# Fitting a nanobody to a strand of a bacterial cupin

An exposed protein strand poses two chemical problems at once. Its backbone offers hydrogen bonds with strict geometry, while its side chains mix greasy surfaces with charges that are costly to take out of water. Here the strand belongs to a bacterial cupin domain-containing protein, and the binder is a nanobody. All structures and binding outcomes described are computational predictions, and none comes from an experiment.

Target sequence, possibly one domain of the protein: MVVEFRFAEKGAEGKLHHHPHIQSTYVKSGRFEFSVDGEKTIVKAGDSFVIPSNVVHGCVCLEPGELIDSFTPRRDDFLV

Starting nanobody: QVQLQESGGGLVQAGGSLRLSCAVSGSDGSIAELDWYRQAPGKQRELVASLYGDGSTDYADSVKGRFTITRDNAKNTVYLQMNSLKPEDTAVYYCHALLKTLGARLTMEYYWGQGTQVTVSS

Folding the sequences together gives this model.
Amino acid sequence: MVVEFRFAEKGAEGKLHHHPHIQSTYVKSGRFEFSVDGEKTIVKAGDSFVIPSNVVHGCVCLEPGELIDSFTPRRDDFLV
Amino acid sequence: QVQLQESGGGLVQAGGSLRLSCAVSGSDGSIAELDWYRQAPGKQRELVASLYGDGSTDYADSVKGRFTITRDNAKNTVYLQMNSLKPEDTAVYYCHALLKTLGARLTMEYYWGQGTQVTVSS
């Protein structure tokens, strides 16, 4: 399942959470500070990374942009 | 144009109650997540309460048992009921929402409200 996450302004947050789905994130545009398992990294357009199952993660928008997230298995909780 | 508008703030005496509202307008999307944050003068913004699309909730330890987050789908509005207010609850309260749009693709977008002042006097 592929989901497009849009961040319209600096300071918008993907709140820290975890889920059993494996997440692959591609930065389509913008700049973000990601926290993955407590480790912070600055990512920008063209960067990609994988978040393993149930690893705590979140982000803060540093420059407006978009993330493309792929989830395996499908995020059924997004379809209701 | 999507807007989050907070209301219901004000001045209240310690032990009193307020109900904050966050109204979502300008979107055909649904609320996938709505959070209440607060920021006191000279302090970092902190998460207070969350409501998720499946109806589950989460609360900061400092407000558990006193604050309740609820939703009115007919009005596309989320409430924060604040009871037994203390002077340390004094802050600007912000709503933060993730809106979900189902179309040719699944799109999620984050928004902030402008904030509403809550002042609790002793």

Numbering is sequential along each chain and follows no antibody scheme. At the start, the nanobody's CDR3 loop lies along the target's first strand, where binder L106, M108 and Y110 make backbone hydrogen bonds with target E4 and R6. CDR3 side chains cover target V3, F5, F7 and F78, while E33 and D35 in CDR1 form salt bridges with target K15. Each variant is built on the current lead, the best design so far, and compared with it.

## Around target K15, F5 and F78

With S50→G in CDR2, predicted binding is essentially unchanged. The serine only grazes target K15, and glycine makes no lasting contact, while binder Y52 settles against that lysine. The serine seems to contribute little here, and the starting design remains the lead.

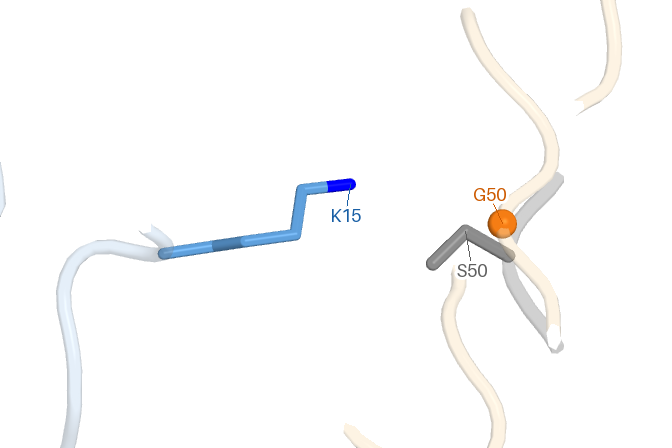
S50→G beside target K15, with the old side chain gray, the new one orange and target residues blue, as in all close-ups. Each close-up shows one of several predicted models, with close polar atoms joined by dashes; the discussion ignores those that don't recur across predictions.

L98→E in CDR3 also leaves predicted binding about level. Leucine rests against target F5, whereas glutamate hardly reaches it. Binder Y37 loses its hydrogen bond to target E13, and binder M108 its contact with target V3. The contacts do not explain why these losses are tolerated. The mutation is not kept.

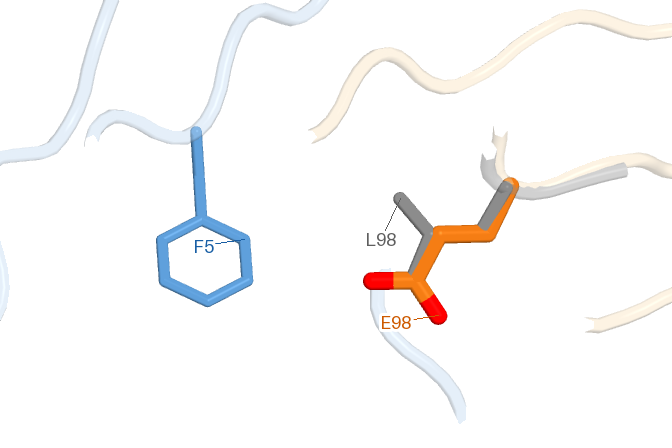
L98→E beside target F5.

A32→Y in CDR1 gives a better predicted binder. Alanine has no steady contact, but tyrosine reaches the target's helix, lying against F78 and hydrogen bonding to the backbone of D77. Binder Y111 also meets target A8. These gains apparently outweigh several losses, including the salt bridge from binder E33 to target K15. This variant becomes the current lead.

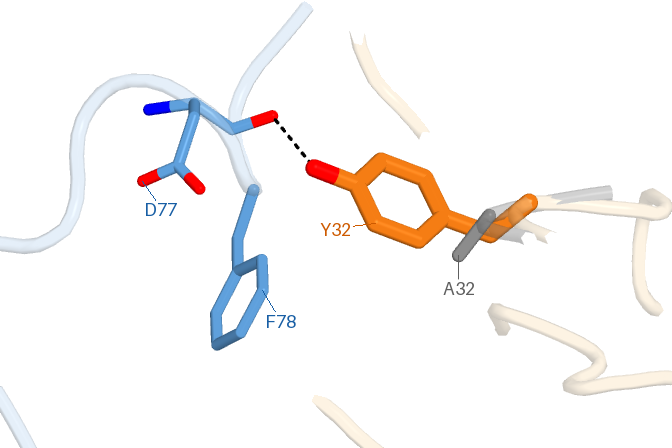
A32→Y with target D77 and F78.

## Along target R6 to E13

E109→W in CDR3 reduces predicted binding. Both side chains lie against target R6, so the large ring finds no new partner. The likely cost is the removal of a negative charge beside the arginine. The lead keeps E109.

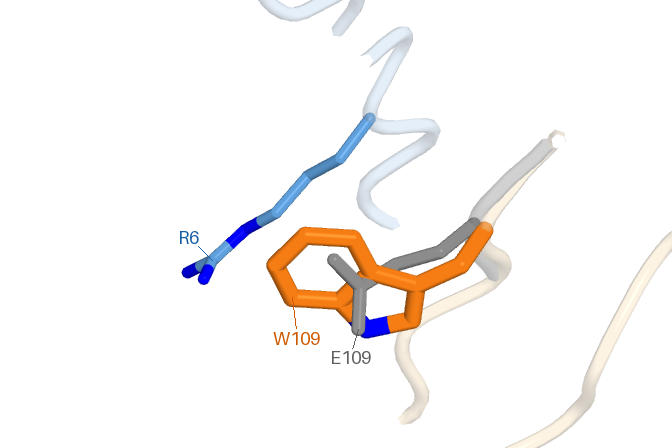
E109→W beside target R6.

The H96→L variant, altered at the base of CDR3, is predicted to bind more tightly. Histidine touches target E13 and hydrogen bonds to its backbone; leucine instead sits against target A12, which binder Y110 now contacts too. Although binder S50 and W112 also give up hydrogen bonds, a nonpolar cluster around the alanine's methyl group may more than compensate. L96 joins Y32 in the current lead.

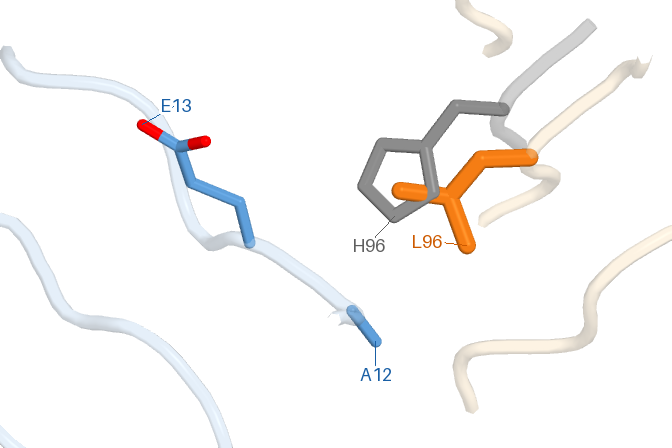
H96→L with target A12 and E13.

Y110→H makes a poorer predicted binder. Tyrosine spreads across target F7, A12 and E13 while its backbone pairs with R6. Histidine only brushes R6 and E13, the backbone bond disappears, and binder L96 loses target A12. The smaller, more polar ring probably cannot hold this cluster together, and Y110 stays.

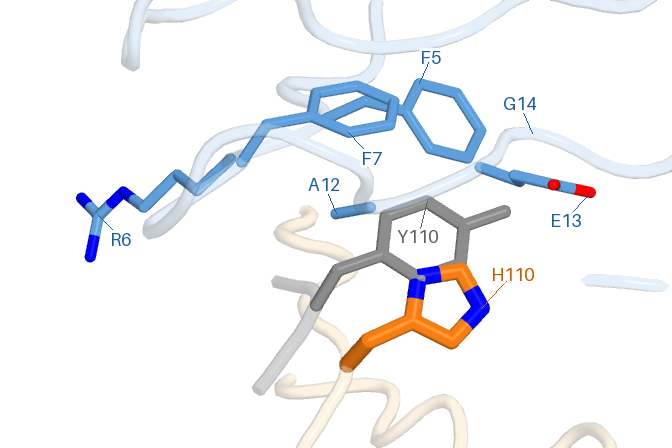
Y110→H with target F5, R6, F7, A12, E13 and G14.

## The paired strand and its flanks

With D35→T/L96→I/L106→V, predicted binding is greatly reduced. Threonine replaces the salt bridge to target K15 with a hydrogen bond, and isoleucine misses target A12. Valine keeps target V3 and the backbone bond to E4 but no longer reaches F78. Each mutation gives something up, so the drop cannot be assigned to any one, and none is kept.

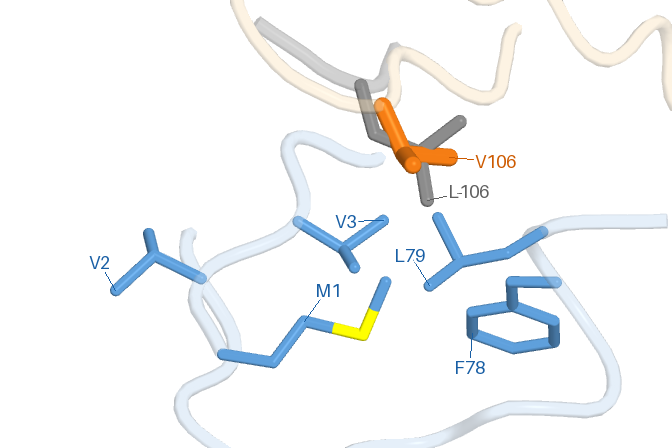
L106→V with target M1, V2, V3, F78 and L79.

The Y110→I variant is predicted to bind more weakly. Isoleucine contacts target F5 and F7 and makes backbone bonds with both R6 and A8, but it leaves A12 and E13. New contacts elsewhere, including a salt bridge from binder R45 to target E13, do not make up the difference. Hydrophobicity alone appears insufficient without tyrosine's reach, and the lead stands.

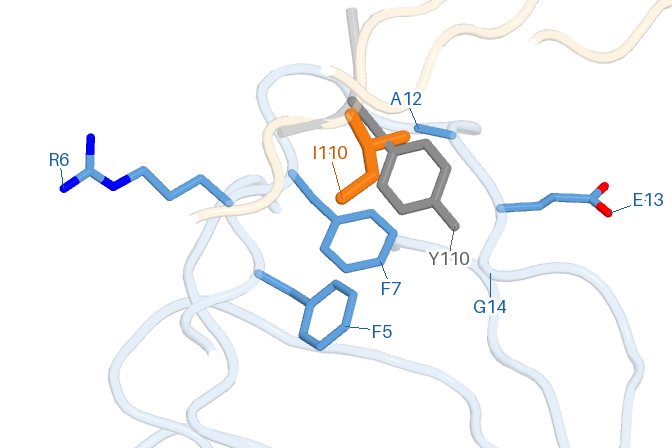
Y110→I with target F5, R6, F7, A12, E13 and G14.

T101→K makes no appreciable difference to predicted binding. Neither residue at this CDR3 position steadily touches the target. A salt bridge appears between binder E109 and target R6 without evident benefit, and the lead retains threonine.

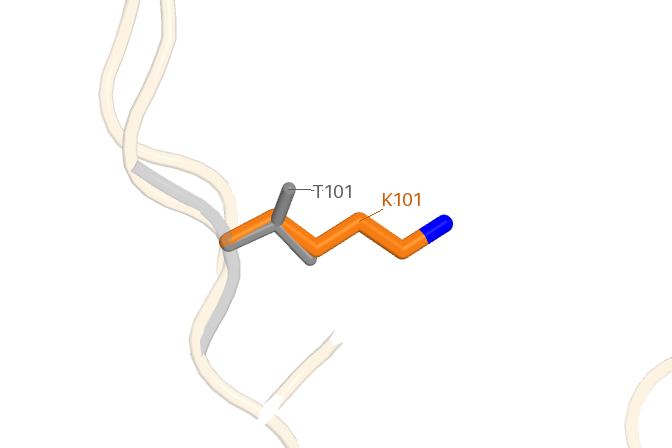
T101→K, with no target residue close enough to be drawn.

## CDR3 along target M1 to A8

L106→I/T107→I/E109→D yields a far better predicted binder. I106 trades target F78 for M1 while keeping V3 and the backbone bond to E4. I107 lies against target R6, as threonine does, but offers more nonpolar surface. D109 adds a salt bridge to the same arginine, and binder L102 now meets target L79.

Arginine has both a hydrocarbon stem and a charged tip, so a greasy neighbor and an acidic one plausibly suit it, although this variant cannot divide the credit. Binder Y32 loses its hydrogen bond to target D77, suggesting that this bond is dispensable. All three mutations enter the current lead.

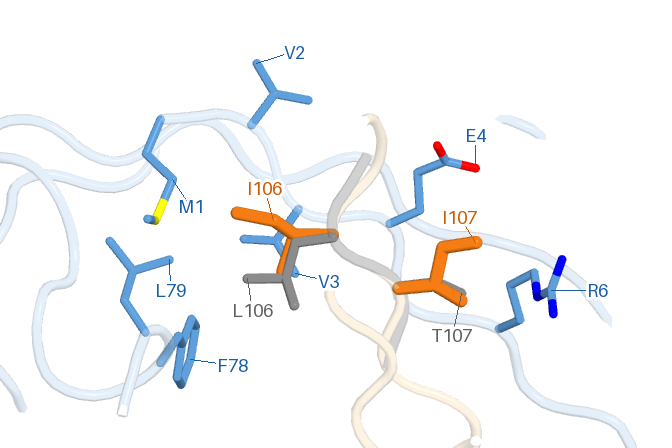
L106→I/T107→I with target M1, V2, V3, E4, R6, F78 and L79.

Predicted binding falls with I106→Y/I107→D/Y111→L. Y106 keeps the existing contacts and adds target L79. D107 forms a salt bridge with target R6 but also sits near the negative charge of target E4, while L111 nearly loses target A8. Repulsion and poorer packing are both possible causes, and the variant is set aside.

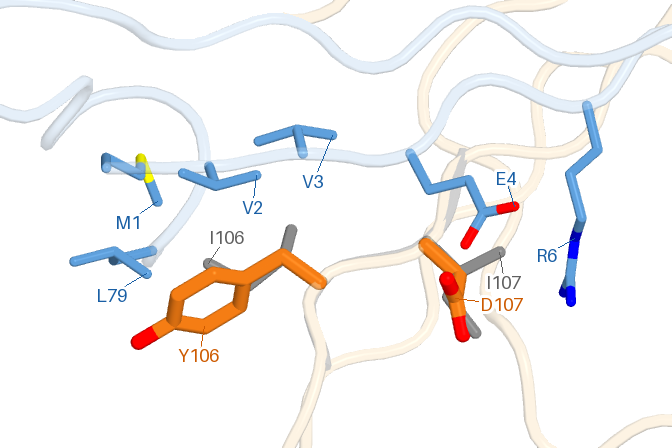
I106→Y/I107→D with target M1, V2, V3, E4, R6 and L79.

L96→S/I107→N/Y110→N produces a far poorer predicted binder. Serine loses target A12. N110 retains target F7 and the backbone bond to R6, but loses A12, E13 and the backbone bond to A8. N107 hydrogen bonds to target R6 in place of isoleucine's packing. Taken together, new hydrogen bonds seem a poor exchange for so much nonpolar contact, and the lead is unchanged.

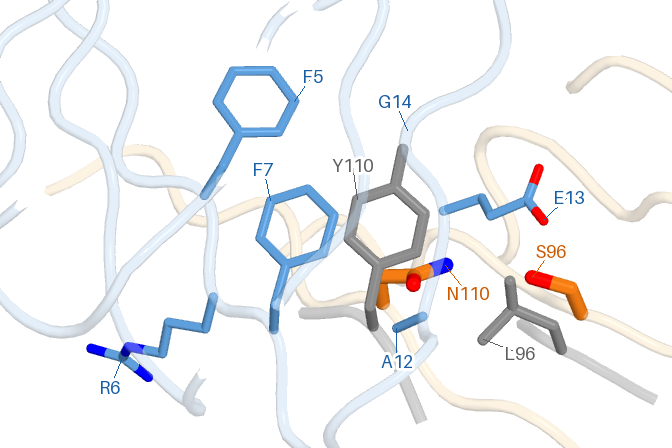
L96→S/Y110→N with target F5, R6, F7, A12, E13 and G14.

## Beside target R6 and K15

After I107→L, predicted binding is much the same. Leucine still lies along target R6 and also touches E4. The position appears to accept either shape of bulky aliphatic side chain, and the lead keeps isoleucine.

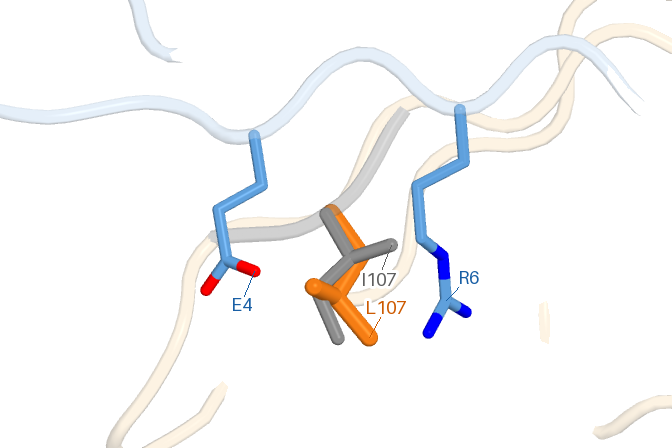
I107→L with target E4 and R6.

The D35→E variant is predicted to bind more weakly. Both acids rest against target K15 and form a salt bridge with it, so the contacts do not explain the result. The extra methylene may add strain or flexibility, but that is conjecture. D35 stays.

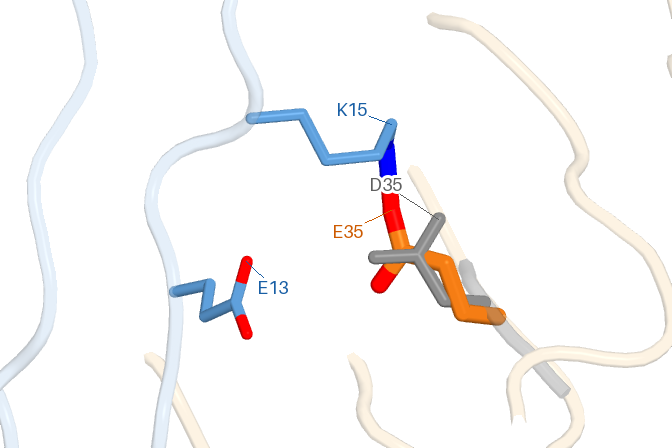
D35→E with target E13 and K15.

I107→G sharply reduces predicted binding. Where isoleucine covers target R6, glycine scarcely touches R6 or E4. Farther away, binder Y110 loses target A12, and binder W112 loses its hydrogen bond to the backbone of target K10. Glycine both removes side-chain packing and frees the backbone, which may loosen the whole paired strand. The lead retains I107.

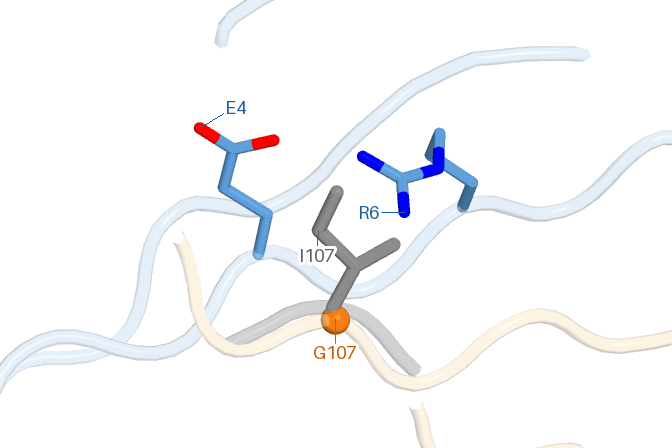
I107→G with target E4 and R6.

## CDR3 at target L79, A8 and A12

With L102→T/Y110→H/Y111→R, the nanobody is predicted to bind far more weakly. Threonine leaves target L79 and only skims F78. H110 keeps target F7 and the backbone bond to R6, and it hydrogen bonds to the backbone of E13, but it loses the packing against A12 and E13 and the backbone bond to A8. R111 still touches target A8, while the salt bridge from binder D109 to target R6 disappears. The earlier result for Y110→H alone suggests that it contributes, though the other mutations may add to the cost. None is kept.

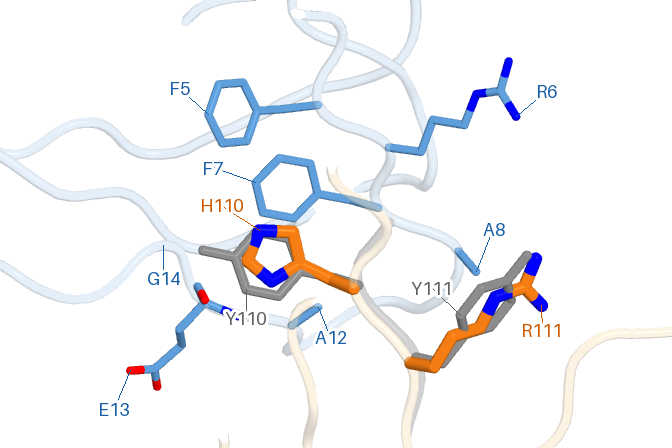
Y110→H/Y111→R with target F5, R6, F7, A8, A12, E13 and G14.

## The whole interface

The best design overall carries A32→Y/H96→L/L106→I/T107→I/E109→D. It is a far better predicted binder than the starting nanobody, and its interface is modelled with confidence.

Final nanobody: QVQLQESGGGLVQAGGSLRLSCAVSGSDGSIYELDWYRQAPGKQRELVASLYGDGSTDYADSVKGRFTITRDNAKNTVYLQMNSLKPEDTAVYYCLALLKTLGARIIMDYYWGQGTQVTVSS

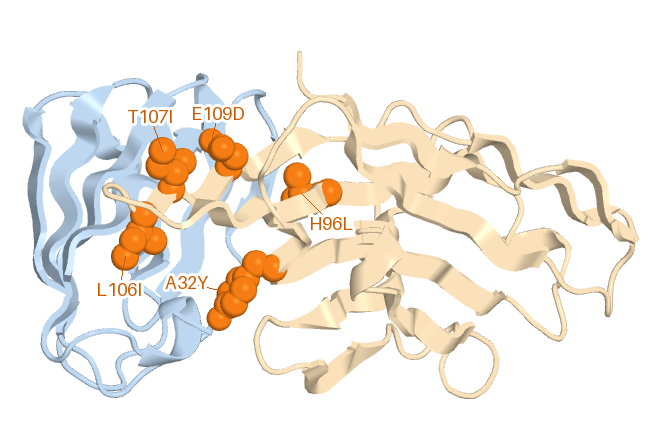
The final complex, with the target pale blue, the binder pale orange and side chains that differ from the start as orange spheres.

For this target, the predictions favor a CDR3 that pairs with the first strand through the backbone at binder positions 106, 108 and 110, with nonpolar side chains around those bonds. Binder I106 and M108 together cover target M1, V3, F5 and F78. Tyrosine is preferred at binder position 110, where it spans target F7, A12 and E13, with leucine at binder position 96 also meeting A12. Target R6 appears best served by a bulky aliphatic residue at binder position 107 and an acid at 109, although the gains from I106, I107 and D109 are seen only together. On the flanks, the predictions favor binder Y32 against target F78 and the short acid D35 against target K15.

Binder positions 50, 98 and 101 each tolerate the one substitution tried. The changes to avoid are glycine at 107, tryptophan at 109, glutamate at 35, smaller replacements for Y110, and combinations that trade nonpolar packing for small polar side chains.